The target, a WXG100 family type VII secretion target from Micromonospora, had the sequence: MARNPYTTAIINNLGIDAANLRNLAETHGFDSPIGQCADMIQSTIWEMQSAERAANDAVNKIREAAEQQAGNLTGTAGTYDASWLTTYAQRANEANQKITAGIERLTTFKRLLDVLLTNA

The starting binder, a nanobody of 121 residues, had the sequence: QVQLVESGGGLVQAGGSLRLSCAASGFTISNAYAHWYRQAPGKEREWVAAIFGFSGRTHYADSVKGRFTISRDNAKNTVYLQMNSLKPEDTAVYYCNVDNVEEDGSIVDYWGQGTQVTVSA

Predicted complex (target, then binder):
């Protein structure tokens, strides 16, 4: 099952054949320009997947904490602490920034890979 | 069947060294984004180090940079964490985690059972 549907959609939209990256690196050599580009694409994909998972975790913690806090408001006079919300929202935002940077890198490396493969 | 088995934990005095191993079976470790995490009692799990990419790029948390080294042996399908200059605050259960890209493009992550590292003052 796809655990990172957002990253998967981005890979597909950019036309990146993730399953073929290792073959490209092995065929052309890991130290070749094509091999290094494939390695950078694969590395960027993994970094984005990690960030997507971090964002999902932060969102889940926000949901869980909000449900507990809502119960506290109905039973707890005047005690309200939402500092957890700021923490998890910041984690989610940081993860989204990493995903955005990853999209830019994938776009650049995919274009470079296409040029390298055309000239090979 | 995918398995990750950590080993190499134990009790060590501050300033000492340990080498953790994470042996993978059921998939190829070089196709994966491999991590070490740790969790001390009462604390959130903390990322420690990662090794990934076909060339074996490495990243470290600031708290361990310069003291810990992650590596892998693709022939043995194993990831290592060499821990030097250990401090009491390194005391934790250390977990191996891998993110593997399946042929259909999906990501499946796996966790080991953990190995205890205790650093005495």

The site was a mostly helical surface of the target, where nonpolar residues such as Ile11, Ala18, Ile45 and Trp46 mingled with polar and charged ones such as Asp39, Gln49 and Arg53. Residues are numbered sequentially along each chain, without an antibody numbering scheme. Nothing was measured: the structures were predicted, and every binding outcome was inferred from them. Each mutant was compared with the parent sequence, meaning the best design up to that point.

The first mutant, F52V+F54L, replaced two phenylalanines in the binder's CDR2. Their original contacts were unknown because the starting design could not be placed reliably on the target. The modeled complex suggested that the pair left binding about the same. Val52 lay against target Trp46, while Leu54 met Arg22, Phe30 and Gln42 and formed backbone hydrogen bonds with Asp39 and Gln42. These contacts brought no evident advantage, and the parent sequence stayed.

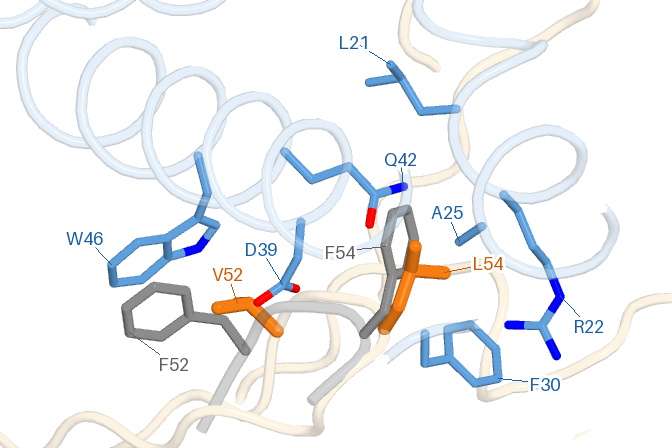
F52V+F54L, with old side chains in gray, new ones in orange and target residues, including Arg22, Phe30, Asp39, Gln42 and Trp46, in blue. The close-ups each come from a single predicted structure, whose polar contacts are dashed; the text counts only contacts that most of the models share.

F52N+I107L changed one residue in CDR2 and one in CDR3, again with no known starting contacts. In this mutant, the predicted interaction was strengthened. Asn52 hydrogen-bonded to target Asp39 and Ser43. Leu107 nestled among Thr7, Thr8, Ile11, Ile45 and Gln49, with backbone hydrogen bonds to Asn4 and Thr8. An amide plausibly suited the polar patch and leucine the more nonpolar one, although their contributions could not be separated here. Both mutations entered the parent sequence.

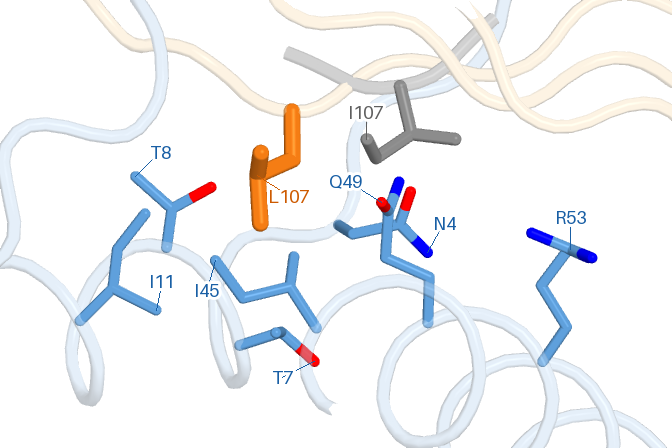
I107L beside target Asn4, Thr7, Thr8, Ile11, Ile45 and Gln49.

F54V+S55I altered neighboring CDR2 residues. Phe54 had rested on target Leu21, Arg22, Ala25, Phe30 and Asp39, and Ser55 on Phe30. Predicted binding was, tentatively, reduced, and no dependable placement emerged. Valine may have been too short to span that surface, or isoleucine too bulky in place of serine. Neither was kept.

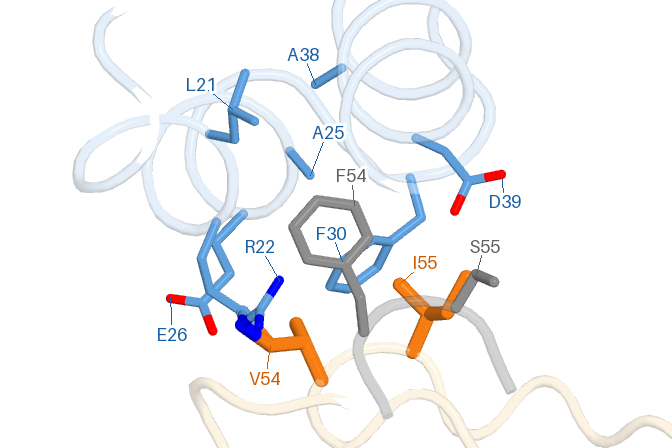
F54V+S55I near target Leu21, Arg22, Ala25, Phe30 and Asp39.

In S30R+D99E, the binder's CDR1 lost Ser30, which had a backbone hydrogen bond with target Arg22. Its CDR3 lost Asp99, which touched Trp46 and Gln49 and formed a salt bridge with Arg53. Computed binding worsened, and the mutant was set aside with its orientation unresolved. Glutamate preserved the charge but may have carried it too far for the bridge, while Arg30 could have been repelled by Arg22.

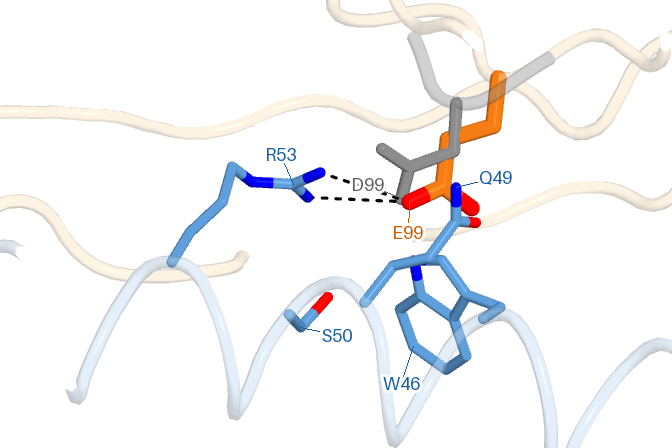
D99E near target Trp46, Gln49, Ser50 and Arg53.

F54L+G105P replaced the same broadly contacting Phe54, together with CDR3 Gly105, which only grazed target Thr8 and Ile11. The prediction was a likely poorer binder than the parent sequence, with no trustworthy complex, and it was dropped. Proline may have denied the loop a conformation open to glycine, but the loss of the aromatic ring could also have contributed.

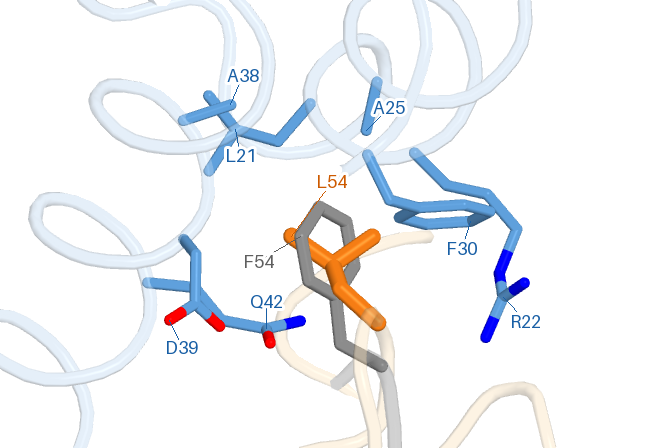
F54L near target Leu21, Arg22, Phe30, Asp39 and Gln42.

D99P+V101T acted on two CDR3 residues: Asp99, the partner of target Arg53, and Val101, which sat against Ala18 and Ala19. Modeling suggested that the pair loosened binding greatly, leaving no credible arrangement of the chains. Proline removed the charge and constrained the backbone, and threonine brought a hydroxyl to a nonpolar contact. Either could have been costly, and both were discarded.

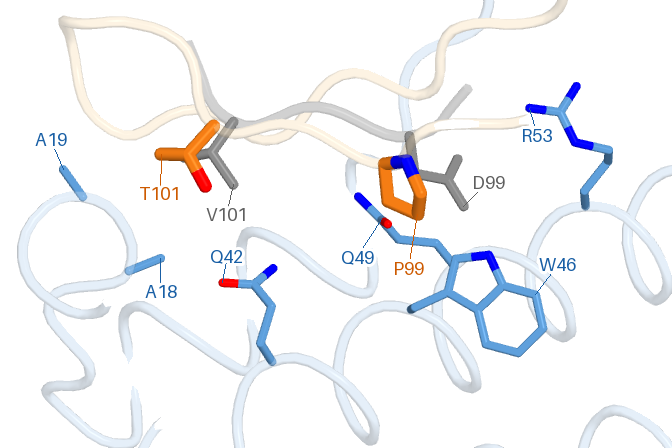
D99P+V101T with target Ala18, Ala19, Trp46, Gln49 and Arg53.

N100K+V101I changed that same valine and the adjacent Asn100, which brushed target Gln49. In this mutant, the computed interaction was strengthened. Ile101 contacted Ala18, Ile45 and Trp46, whereas Lys100 only skimmed Trp46 and Gln49. Elsewhere, binder Leu107 gained a packing contact with Asn4, while Phe54 lost Leu21, Ser55 lost Phe30 and Asp99 lost Trp46. Isoleucine's extra carbon may have filled the nonpolar patch better, though it was not tested alone. Both mutations were carried forward.

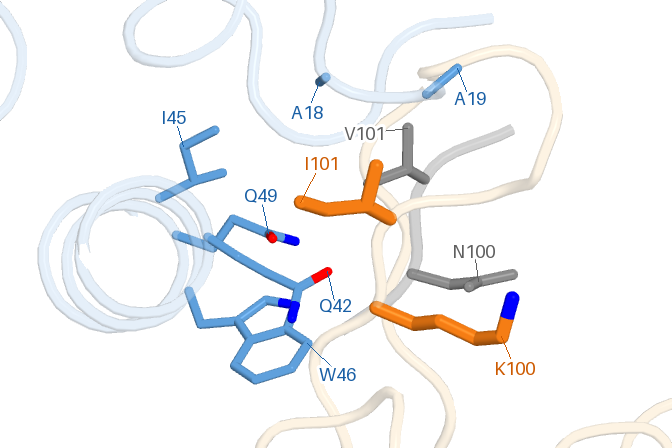
N100K+V101I among target Ala18, Ala19, Gln42, Ile45, Trp46 and Gln49.

H59F+G105R replaced CDR2 His59, which had no consistent target contact, and Gly105, now lightly touching target Ala18 and Ala19. Predicted binding was sharply reduced, and the mutant, whose position was uncertain, was rejected. The old contacts explained little. As with proline, the loop may have needed glycine's small size or flexibility, but an effect of Phe59 could not be excluded.

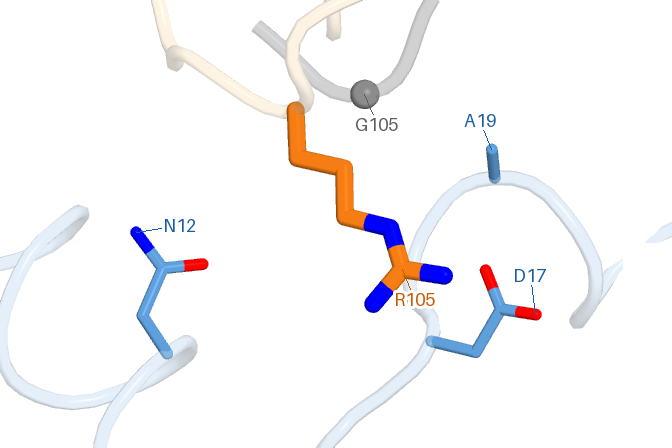
G105R near target Asn12, Asp17 and Ala19.

L107I restored the starting residue where leucine lay among target Asn4, Thr7, Ile11, Ile45 and Gln49. Computed binding worsened greatly, and the nanobody could no longer be positioned with confidence. The two residues are isomers, so shape was the likely cause: isoleucine branches closer to the backbone and may have fitted less well. This single mutation supported a role for leucine in the earlier gain, and Leu107 remained.

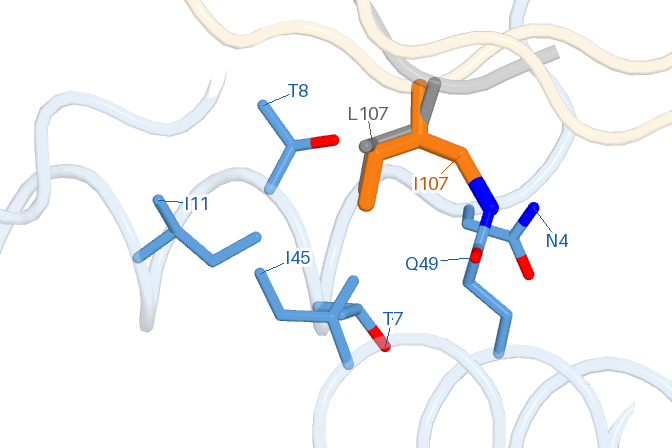
L107I against target Asn4, Thr7, Thr8, Ile11, Ile45 and Gln49.

Y33K+L107I combined that reversion with replacement of CDR1 Tyr33, which leaned on target Trp46 and Glu47. The prediction was a likely poorer binder than the parent sequence. Lys33 retained only Trp46. Ile107 touched Asn4, Thr7, Thr8, Ile45 and Gln49, with backbone hydrogen bonds to Asn4 and Thr8, but missed Ile11. Binder Phe54 gained Gln42, and Ser106 and Asp109 gained hydrogen bonds to Arg3 and Ala2, respectively. However, Asn97 lost its bond to Arg53 and Ile101 lost Trp46. These losses may have outweighed the gains, though the contacts did not explain why the decline was milder than for L107I alone. The parent sequence stood.

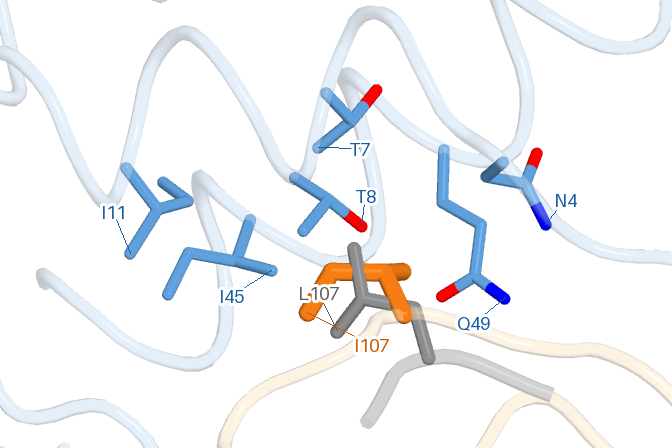
L107I, from Y33K+L107I, with target Asn4, Thr7, Thr8, Ile11, Ile45 and Gln49.

F54R replaced the CDR2 phenylalanine, which by then contacted target Phe30, Asp39 and Trp46. The modeled complex suggested that this mutation tightened binding. Arg54 gave up the aromatic neighbors but lay against Asp39 and formed a salt bridge with it, and binder Ile101 gained contact with Gln42. Beside this carboxylate, a complementary charge was apparently worth more than nonpolar packing. The mutant became the parent sequence.

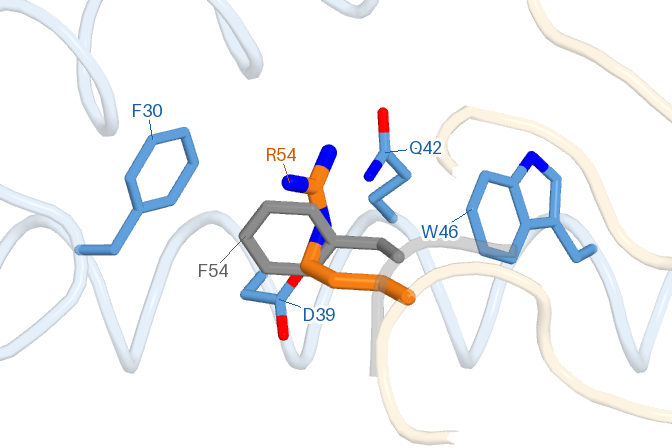
F54R near target Phe30, Asp39, Gln42 and Trp46.

A32R+I101Y enlarged two binder residues. CDR1 Ala32 had made only glancing contact with target Trp46, while Ile101 fitted among Ala18, Gln42, Ile45 and Trp46. In this mutant, the predicted interaction was severely weakened, and no reliable complex was obtained. Either large side chain could have crowded the surface around Trp46, and neither was adopted.

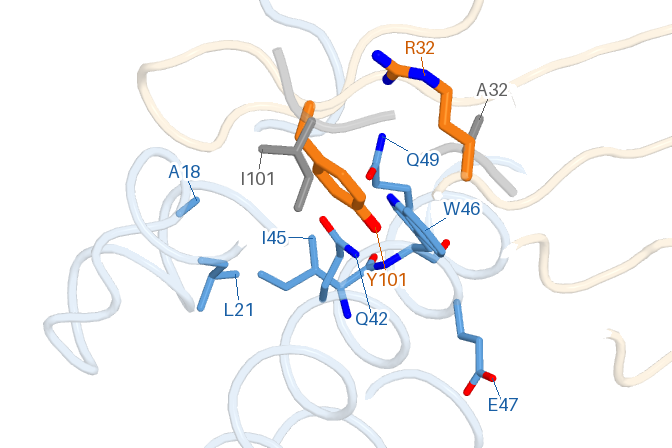
A32R+I101Y laid onto the earlier design's pose, with target Ala18, Gln42, Ile45, Trp46 and Glu47.

I101L+V108Q changed that isoleucine and CDR3 Val108, which touched target Arg3 and had a backbone hydrogen bond with Gln49. Predicted binding fell steeply, with no convincing placement, so the parent sequence was retained. Position 101 may have been as sensitive to branching as position 107, with the opposite preference, but the longer, polar Gln108 could equally have been responsible.

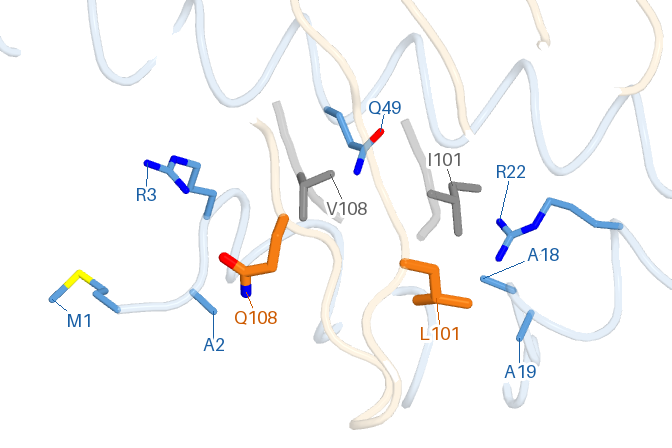
I101L+V108Q with target Arg3, Ala18, Ala19, Arg22 and Gln49.

D99L replaced the aspartate that lay against target Gln49 and paired with Arg53. Computed binding worsened greatly, and the binding geometry became indeterminate. Leucine is of broadly similar size but cannot form a salt bridge, so the lost carboxylate was the probable cause. The earlier glutamate and proline mutants were consistent with a need for a short acidic side chain, and Asp99 stayed.

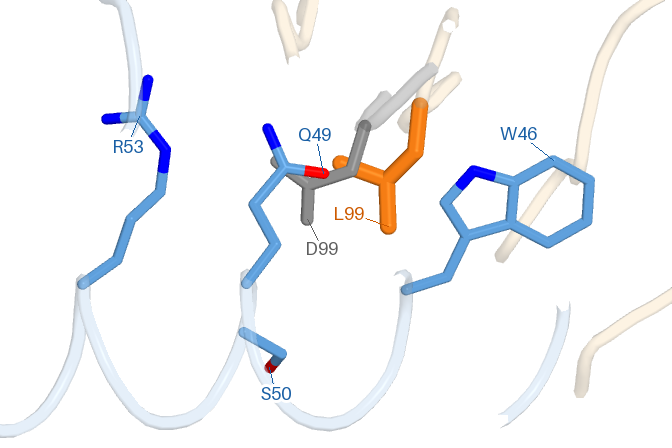
D99L near target Trp46, Gln49, Ser50 and Arg53.

R54H replaced the arginine that formed a salt bridge with target Asp39. The prediction was a likely poorer binder than the parent sequence. His54 touched Phe30 and Asp39 but made no salt bridge. Being shorter and mostly uncharged near neutral pH, histidine probably could not substitute for arginine, and Arg54 was kept.

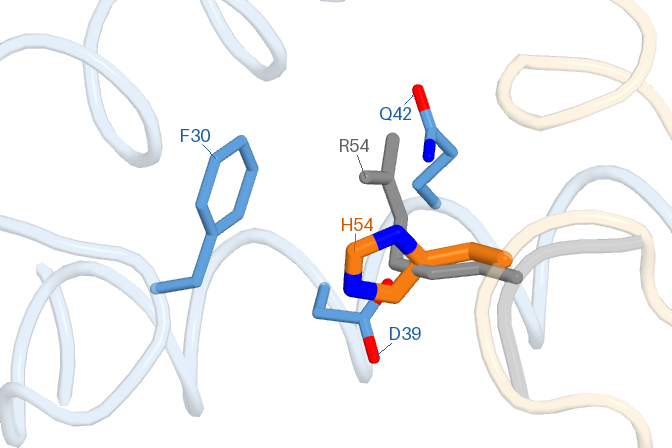
R54H beside target Phe30, Asp39 and Gln42.

The best design overall carried F52N+F54R+N100K+V101I+I107L. It was predicted to bind far better than the starting nanobody, and its interface was modeled with confidence.

Its sequence was: QVQLVESGGGLVQAGGSLRLSCAASGFTISNAYAHWYRQAPGKEREWVAAINGRSGRTHYADSVKGRFTISRDNAKNTVYLQMNSLKPEDTAVYYCNVDKIEEDGSLVDYWGQGTQVTVSA

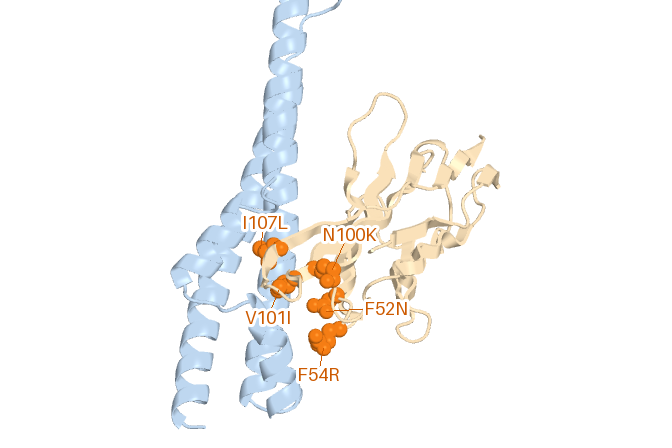
The whole final complex, with the target in pale blue, the binder in pale orange and the side chains that differ from the start as orange spheres.

Against this target, the predictions favored well-placed charges combined with closely fitted aliphatic side chains. Target Arg53 was a polar hub, forming salt bridges with binder Asp99 and Asp109 and hydrogen bonds with His35, Tyr37 and Asn97. Target Asp39 was best served by arginine at binder position 54, and nearby Ser43 hydrogen-bonded to Asn52. Binder Leu107 covered the patch around target Ile11 and Ile45, while Ile101 and Tyr33 met Trp46. Framework Glu44 and Arg45, which were never varied, added salt bridges to target Arg91 and Asp57, respectively.

The clearest changes to avoid, each tested alone, were leucine for Asp99, isoleucine for Leu107 and histidine for Arg54. On the weaker evidence of paired mutations, the predictions also disfavored replacing Gly105, enlarging Ala32, or putting threonine, tyrosine or leucine at position 101.